The starting design is a nanobody modelled against a CENP-V/GFA domain-containing protein from Pseudomonadota, which it meets mainly through its CDR3 loop, with help from CDR1, CDR2 and the framework.

Target sequence: MAFEANREMPPVVPCHCTQCRKWSGHFWAATSVAMADFRLVRDEGLRWFRASDTASRGFCALCGSSLSWKPDGRDRMSFSPGAVDGPTGLATGHHIFMDEAGDYCRVSDGTPHYPGDDEA

Starting nanobody: QVKLQQSGGGLVQPGGSLRLSCAASESFKRPYYVGWYRQAPGNQRELVATILSSGSTNYADSVKGRFTISRDNAKNTVYLQMNNLEPGDTAVYYCNLYWSAGSMGWDQYWGQGTQVTVSS

Backbone model:
């Protein structure tokens, strides 16, 4: 009776935008899962904050952790890999909004860095 | 909408080789992550190999030294070269593309699947 979660997750993306910095204290990094898989990692303390006209942010009301970011109208949930206990098998893929990074931040990990969003 | 077209599977004897292809219908314009997954009947889908837009690769332990993931950006195509095939490699192989959708979001696309059969 073992329960196995589907863990198809893209690389981690640190976001350095001002909202993400204010929320996390530095940058906020995320990977994603399909919405159905997010319910498998459910936390009873999970609460939602309307962060913009287009997205909400999840946090833990019991411990204060910044957990997730959900854009309206998409079937995937972005969440903090730091909220996963143990090995994740993930790596940083690229950074976005580097022009908004705090002046205390230096990134030298060899990944692509985008001054703003990574849209073409 | 991006479509992924797979090719290159088939029947092969143990020790043989196959090359799988996964062609995207559009040019890669944003950060992307391509993974090859496989699923044998009755098993969960498992990750086989990944390649980032930076060229970084990773492999499951079960295929290291035998499989090589590569890409041809001019053709919008990712390959999986499979050498020294074993009966345990028999599965349907799927390519999976995570294509950055901006703001820490990802769009996910799957190829149609390619049967690989290794039998004597």
């Amino acid at each position: 009776m073992a329960f196995e979660a589907n863990r198809e997750m893209p690389p981690v993306v640190p976001c350095h935008c001002t909202q993400c910095r204010k929320w996390s204290g530095h940058f906020w990094a995320a990977t994603s899962v399909a919405m159905a898989d997010f319910r498998l990692v459910r936390d009873e303390g999970l609460r939602w904050f309307r962060a913009s006209d287009t997205a909400s942010r999840g946090f833990c009301a019991l411990c204060g952790s910044s957990l997730s970011w959900k854009p309206d109208g998409r079937d995937r949930m972005s969440f903090s890999p730091g909220a996963v206990d143990g090995p994740t098998g993930l790596a940083t893929g690229h950074h976005i909004f580097m022009d908004e990074a705090g002046d205390y931040c230096r990134v030298s990990d060899g990944t692509p860095h985008y001054p703003g969003d990574d849209e073409a | 909408q991006v479509k992924l077209q797979q090719s290159g599977g088939g029947l092969v004897q143990p020790g043989g080789s196959l090359r799988l292809s996964c062609a995207a219908s559009e040019s890669f314009k944003r950060p992307y992550y391509v993974g090859w997954y496989r699923q044998a009947p009755g098993n969960q889908r498992e990750l086989v190999a990944t390649i980032l837009s930076s060229g970084s690769t990773n492999y499951a332990d079960s295929v290291k030294g035998r499989f090589t993931i590569s890409r041809d950006n001019a053709k919008n195509t990712v390959y999986l070269q499979m050498n020294n095939l074993e009966p345990g490699d028999t599965a349907v192989y799927y390519c999976n593309l995570y294509w950055s959708a901006g703001s820490m979001g990802w769009d996910q696309y799957w190829g149609q699947g390619t049967q690989v059969t290794v039998s004597s």

All the structures and binding outcomes here come from computation, and none has been measured. Numbering runs sequentially along each chain rather than by an antibody scheme.

The binder's Tyr33, Leu52, Tyr98 and Trp106 gather around the target's Pro10 and Pro11, while framework residues Tyr37, Arg45 and Trp110 meet target Glu8. The tip of CDR3 reaches target Trp69, Asp117 and Asp118. Each mutant is made from, and compared with, the best design so far, called the working design.

The first mutant changes glycine 102 to tyrosine in CDR3, where the glycine backbone hydrogen-bonds to target Asp118. Predicted binding is essentially unchanged, so glycine stays. The ring packs against target Trp69, Pro71 and Arg74, and binder Asp107 gains a salt bridge to Arg74. Hydrogen bonds to target Asp117 and Asp118 disappear, however, so the changes may cancel.

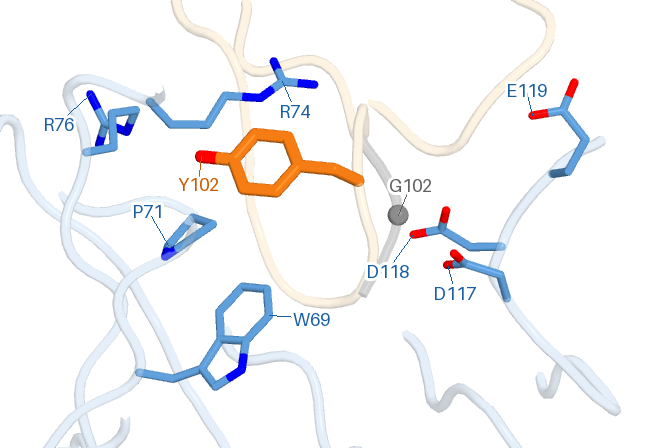
Glycine 102 to tyrosine near target Trp69, Pro71, Arg74 and Asp118, with the old side chain gray, the new one orange and target residues blue. Here and below, any dashes link polar atoms that lie close in one sampled model; only those that persist from model to model count as bonds in the text.

The same glycine, with its bond to target Asp118, is swapped again: glycine 102 to aspartate. The result is a large predicted loss, with no reliable binding pose. Since tyrosine fits here, the likely trouble is negative charge beside the target's acidic Asp117, Asp118 and Glu119.

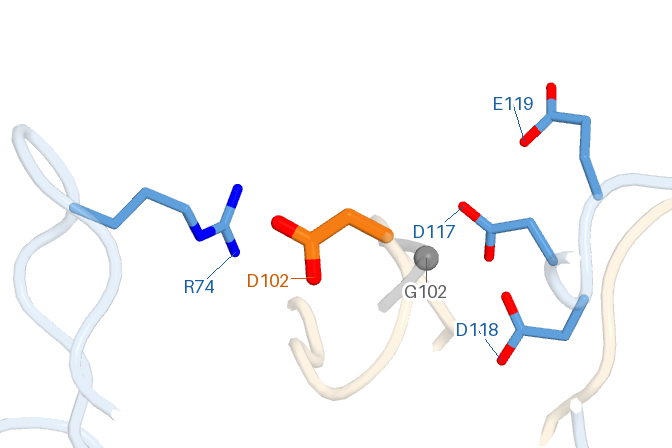
Glycine 102 to aspartate, with target Arg74, Asp117, Asp118 and Glu119.

Next comes tyrosine 98 to glycine in CDR3. The tyrosine hydrogen-bonds to the backbone of target Glu8 and lies against Met9 and Pro10. A large predicted loss follows, and the binder cannot be placed with confidence. Removing the side chain probably leaves a hole and loosens the loop.

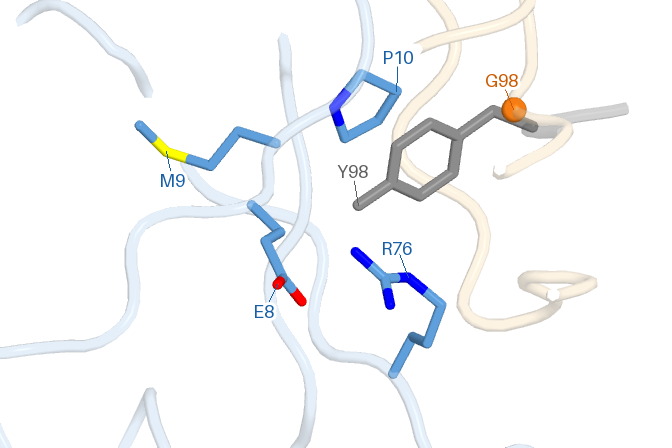
Tyrosine 98 to glycine, overlaid on the earlier pose beside target Glu8, Met9 and Pro10.

In CDR1, swapping tyrosine 33 to aspartate replaces a ring that rests on target Pro11. This is a large predicted loss, leaving the pose uncertain. Aspartate may be too short to cover the proline without bringing its charge against that nonpolar surface.

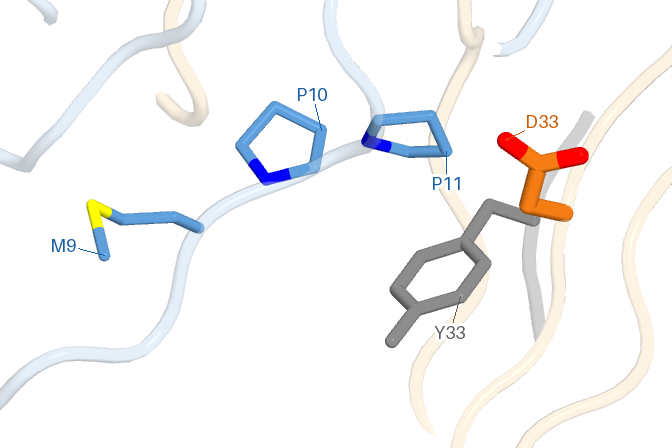
Tyrosine 33 to aspartate, overlaid on the earlier pose beside target Pro10 and Pro11.

Another mutant replaces that ring on target Pro11 by changing tyrosine 33 to glutamate. It yields a predicted gain and becomes the working design. Glutamate still packs on Pro11, though binder Pro31 loses touch with target Asp118. One extra methylene plausibly supplies the reach aspartate lacks, but the contacts do not explain the advantage over tyrosine.

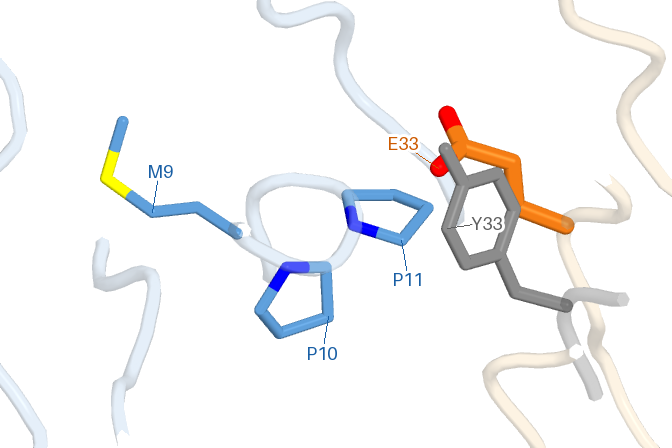
Tyrosine 33 to glutamate, with target Met9, Pro10 and Pro11.

Nearby in CDR1, proline 31 to serine alters a residue nestled against target His94 and Tyr114. The predicted loss is large, and no dependable pose emerges. Proline both stiffens a loop and stacks well on aromatic rings, and serine probably gives up both benefits.

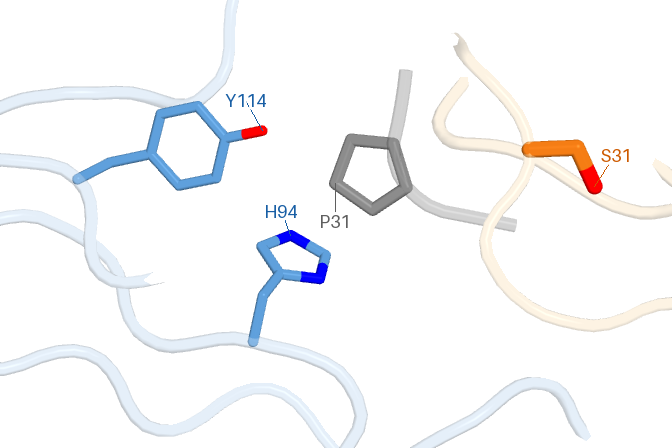
Proline 31 to serine, overlaid on the earlier pose beside target His94 and Tyr114.

Two swaps come together: arginine 30 to histidine in CDR1 and serine 100 to valine in CDR3. The arginine leans on target Ala120, and the serine grazes His94 and Asp118. The pair produces a large predicted loss without a settled pose. Losing a positive charge or a hydroxyl near the acidic tail could matter, but their effects cannot be separated.

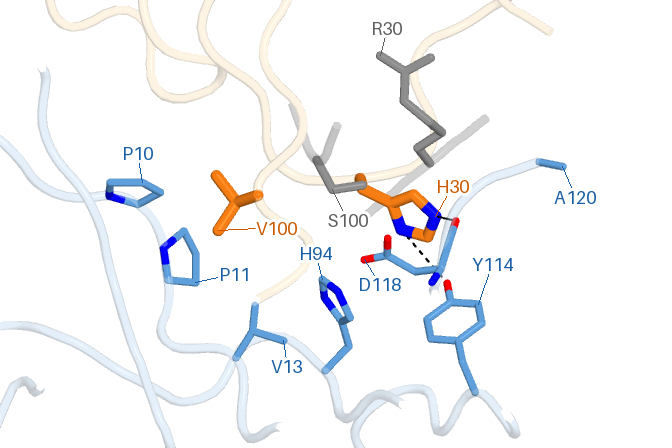
Arginine 30 to histidine and serine 100 to valine, with target His94, Asp118 and Ala120.

Within CDR3, tryptophan 99 to leucine is paired with methionine 104 to glutamine. The tryptophan has no persistent target contact, while the methionine packs against target Val13, Cys15 and Trp28. Together they bring a predicted gain, and both are carried forward. Leu99 also stays off the target, and Gln104 lies against target Arg74, with a backbone hydrogen bond to it. Binder Arg30, Pro31 and Ser54 pick up target Glu119, Asp118 and Pro112, respectively. The binder seems to settle differently, though neither swap can take sole credit.

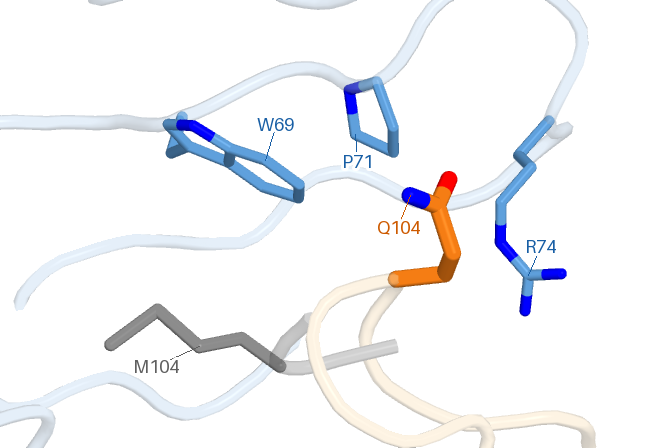
Methionine 104 to glutamine near target Trp69, Pro71 and Arg74, with the old binder overlaid on the new pose.

Swapping glycine 105 to leucine adds bulk at a CDR3 position with no lasting target contact. The prediction stays level, and glycine is kept. Leucine reaches target Trp69 and Arg74, but binder Gln104 shifts toward target Val13 and Cys15, and both it and Trp106 lose backbone bonds to Arg74. This looks like an even trade.

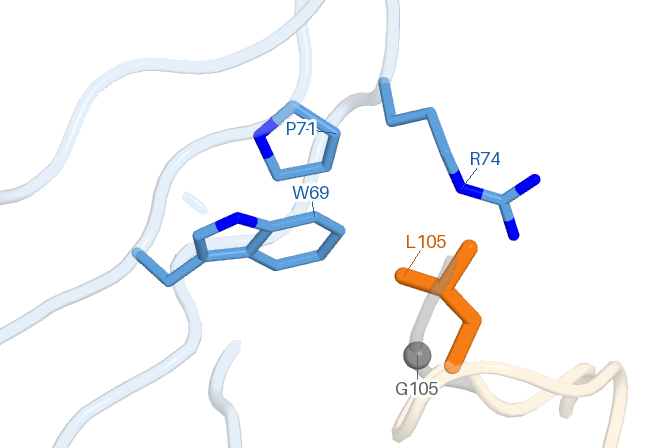
Glycine 105 to leucine, with target Trp69, Pro71 and Arg74.

Back in CDR1, lysine 29 to serine shortens a residue that has no regular partner on the target. There is no clear predicted change, so lysine remains. Serine only brushes target Ala120, and binder Tyr98 loses its packing on target Glu8. This side chain probably contributes little.

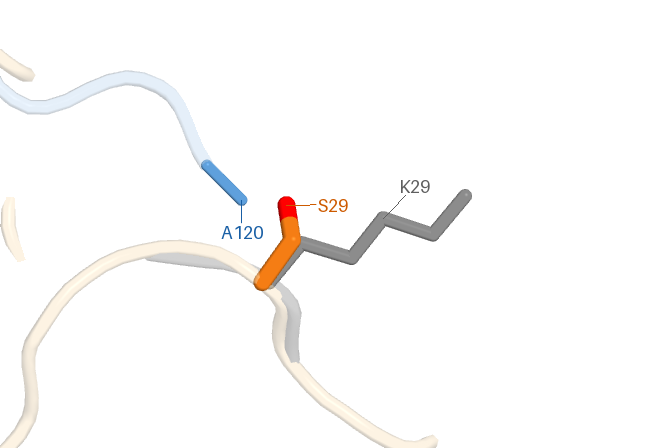
Lysine 29 to serine beside target Ala120.

The next mutant combines aspartate 107 to tyrosine with glutamine 108 to aspartate in CDR3. Asp107 forms a salt bridge with target Arg74, and Gln108 hydrogen-bonds to target Arg76. The outcome is a large predicted loss with no credible pose. Tyrosine cannot keep the salt bridge, and an acid one position along may not replace it, but neither swap is isolated.

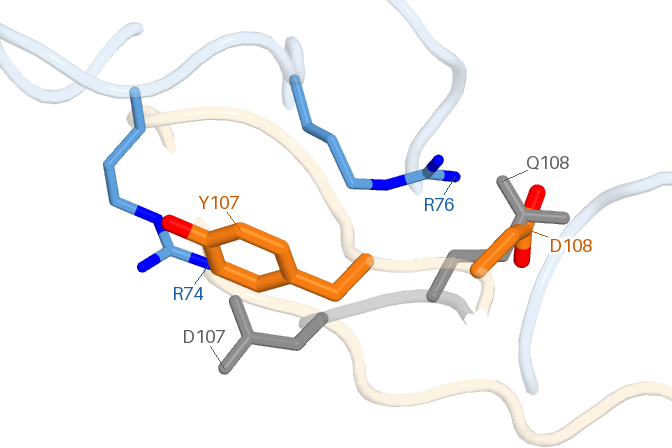
Aspartate 107 to tyrosine and glutamine 108 to aspartate, overlaid on the earlier pose beside target Arg74 and Arg76.

With tyrosine 98 to leucine, the residue replaced now hydrogen-bonds to the backbone of target Glu8 and Met9 and packs on both, plus Pro10. The mutant suffers a large predicted loss. Leucine keeps only the Pro10 contact, and binder Ser54 leaves target Pro112. A nonpolar side chain alone apparently cannot stand in for tyrosine's flat ring and hydroxyl.

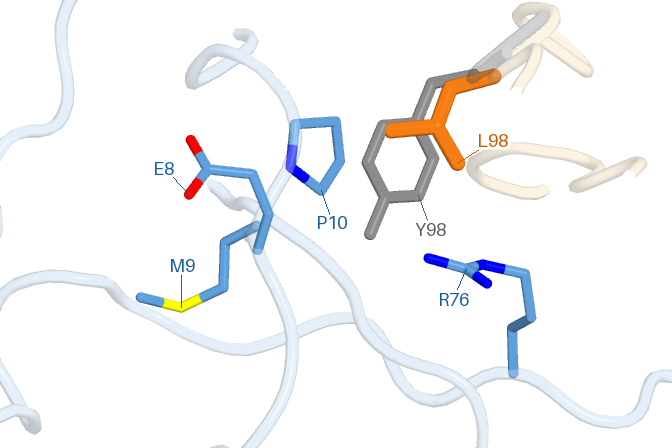
Tyrosine 98 to leucine, with target Glu8, Met9 and Pro10.

Changing glutamine 108 to glutamate puts a charge on the residue that hydrogen-bonds to target Arg76. Predicted binding holds steady, and glutamine stays. A salt bridge to Arg76 forms, but the new acid also sits near target Glu8, and binder Tyr98 loses its bond to target Met9. Attraction and repulsion may balance.

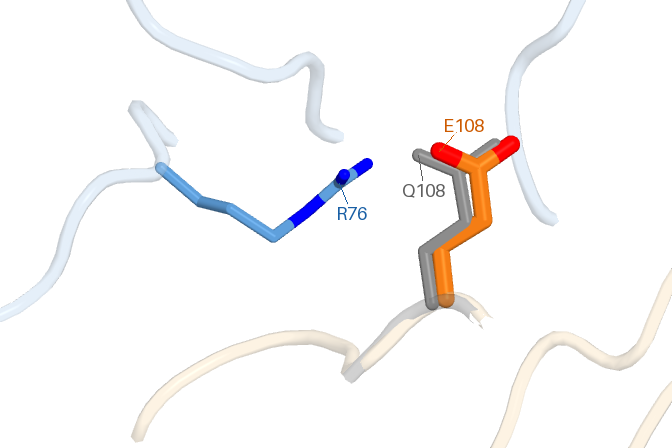
Glutamine 108 to glutamate beside target Arg76.

The swap of aspartate 107 to glutamate lengthens the salt-bridge partner of target Arg74. It causes a large predicted loss. Glutamate finds no stable contact, and binder Gln104 exchanges its backbone bond to Arg74 for a hydrogen bond to target Ser78. Contacts from binder Arg30 and Ser54 also slip. With the charge preserved, the bridge appears to depend on side-chain length.

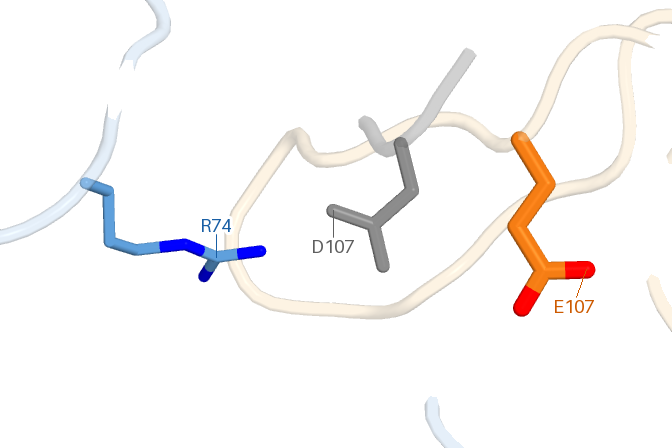
Aspartate 107 to glutamate beside target Arg74.

In CDR1, arginine 30 to tyrosine accompanies proline 31 to serine. The arginine now makes a salt bridge to target Glu119, and the proline touches target His94, Tyr114 and Asp118. A large predicted loss results, with the pose unresolved. Serine at 31 was damaging by itself, so this says little about tyrosine at 30.

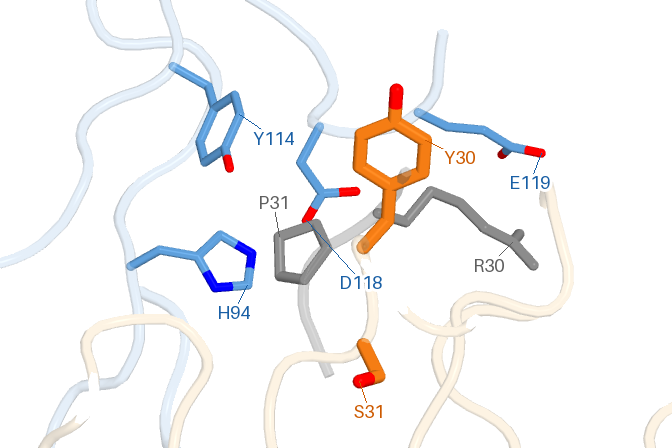
Arginine 30 to tyrosine and proline 31 to serine, overlaid on the earlier pose beside target His94, Tyr114, Asp118 and Glu119.

In CDR3, serine 100 to arginine replaces a residue hydrogen-bonded to target Asp118. This gives a predicted gain and joins the working design. Arginine forms a salt bridge with Asp118 and packs along target Val13 and His94. Binder Trp106 adds contact with target Ser32, although Gln104 loses its backbone bond to Arg74 and Tyr98 its packing on Glu8. A long chain with a positive tip probably suits a site offering both packing surface and an acid.

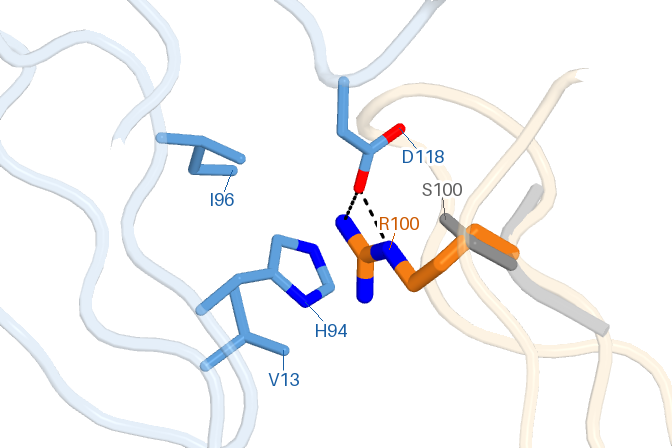
Serine 100 to arginine, with target Val13, His94, Ile96 and Asp118.

Over in CDR2, serine 54 to asparagine enlarges a residue resting on target Pro112. The prediction is much the same, and serine is retained. Asparagine only skims target Gly93 and Pro112, suggesting a peripheral position that accepts either small polar residue.

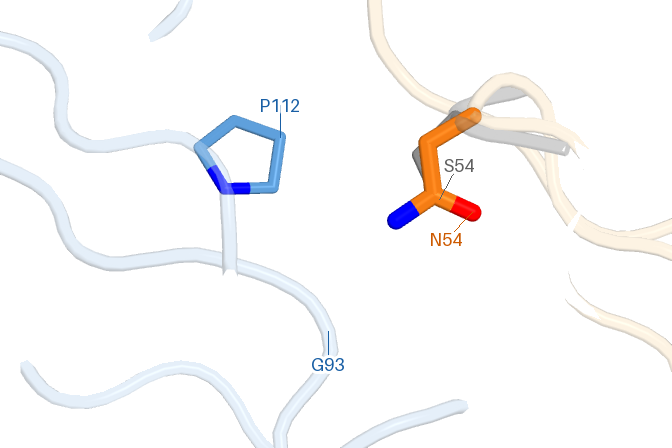
Serine 54 to asparagine, with target Gly93 and Pro112.

Swapping tyrosine 98 to tryptophan enlarges the ring that now packs on target Met9 and Pro10. The predicted loss is large. Tryptophan touches target Glu8 through Pro11 and hydrogen-bonds to the Met9 backbone, yet binder Arg30 loses its salt bridges to target Asp117, Asp118 and Glu119. The bigger ring may shift the whole binder, so better local contact can cost more elsewhere.

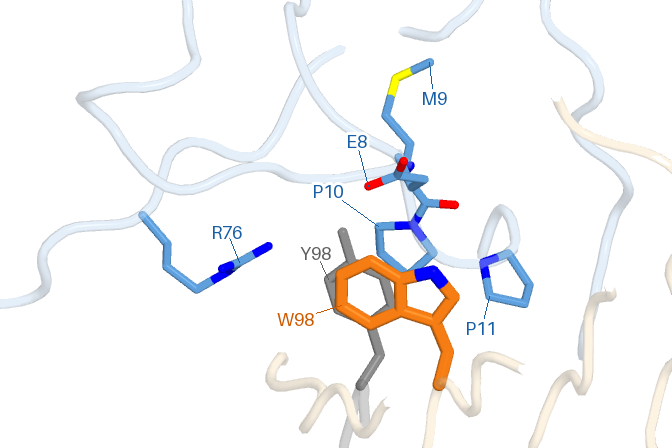
Tyrosine 98 to tryptophan, with target Glu8, Met9, Pro10 and Pro11.

At the CDR3 tip, alanine 101 to glutamate is combined with glutamine 104 to tyrosine. The alanine lightly touches target Arg74, and the glutamine packs against it. The mutant shows a large predicted loss and no trustworthy pose. An added acid near the target's acidic tail or a crowding ring could be responsible, and the pair leaves that open.

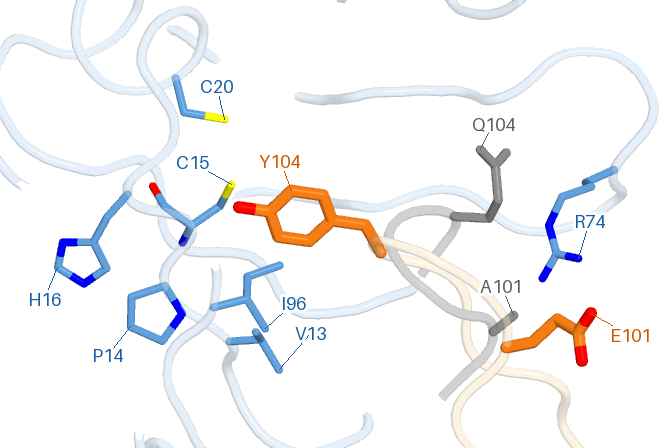
Alanine 101 to glutamate and glutamine 104 to tyrosine, overlaid on the earlier pose beside target Val13, Cys15 and Arg74.

The best design overall carries tyrosine 33 to glutamate, tryptophan 99 to leucine, serine 100 to arginine and methionine 104 to glutamine. It is a large predicted gain over the start, with a confidently modelled interface.

Final nanobody: QVKLQQSGGGLVQPGGSLRLSCAASESFKRPYEVGWYRQAPGNQRELVATILSSGSTNYADSVKGRFTISRDNAKNTVYLQMNNLEPGDTAVYYCNLYLRAGSQGWDQYWGQGTQVTVSS

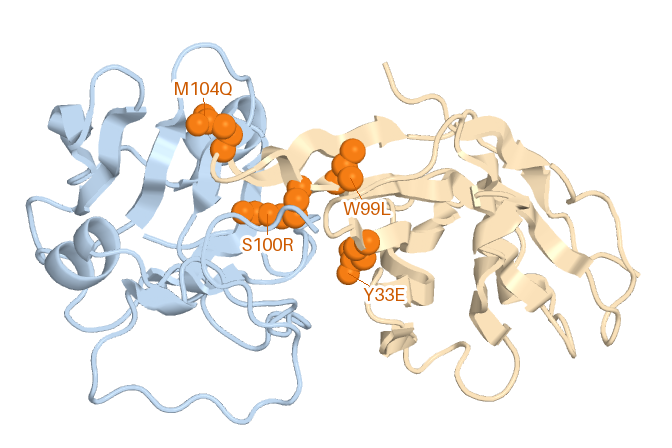
The whole final complex, with the target pale blue, the binder pale orange and side chains that differ from the start as orange spheres.

Against this target, the predictions favor a close fit along its Glu8 to Pro11 stretch. Binder position 98 prefers tyrosine over glycine, leucine or tryptophan, and position 33 does best with glutamate, which reaches Pro11. Trp106 and the framework's Tyr37, Arg45 and Trp110 also line this stretch, though they were never varied. Position 31 favors proline against target His94 and Tyr114.

The predictions also favor matching charges region by region. The target's acidic tail suits arginine at binder position 100 and pairs with Arg30, whose role was never tested alone. Target Arg74 prefers the short aspartate at 107, while Arg76 accepts glutamine or glutamate at 108. Leu99 and Gln104 are supported only as a pair, and positions 29, 54 and 105 tolerate the swaps tried. The changes to avoid are aspartate at 33 or 102, serine at 31, glutamate at 107 and resizing Tyr98, even when a larger ring touches more of the target.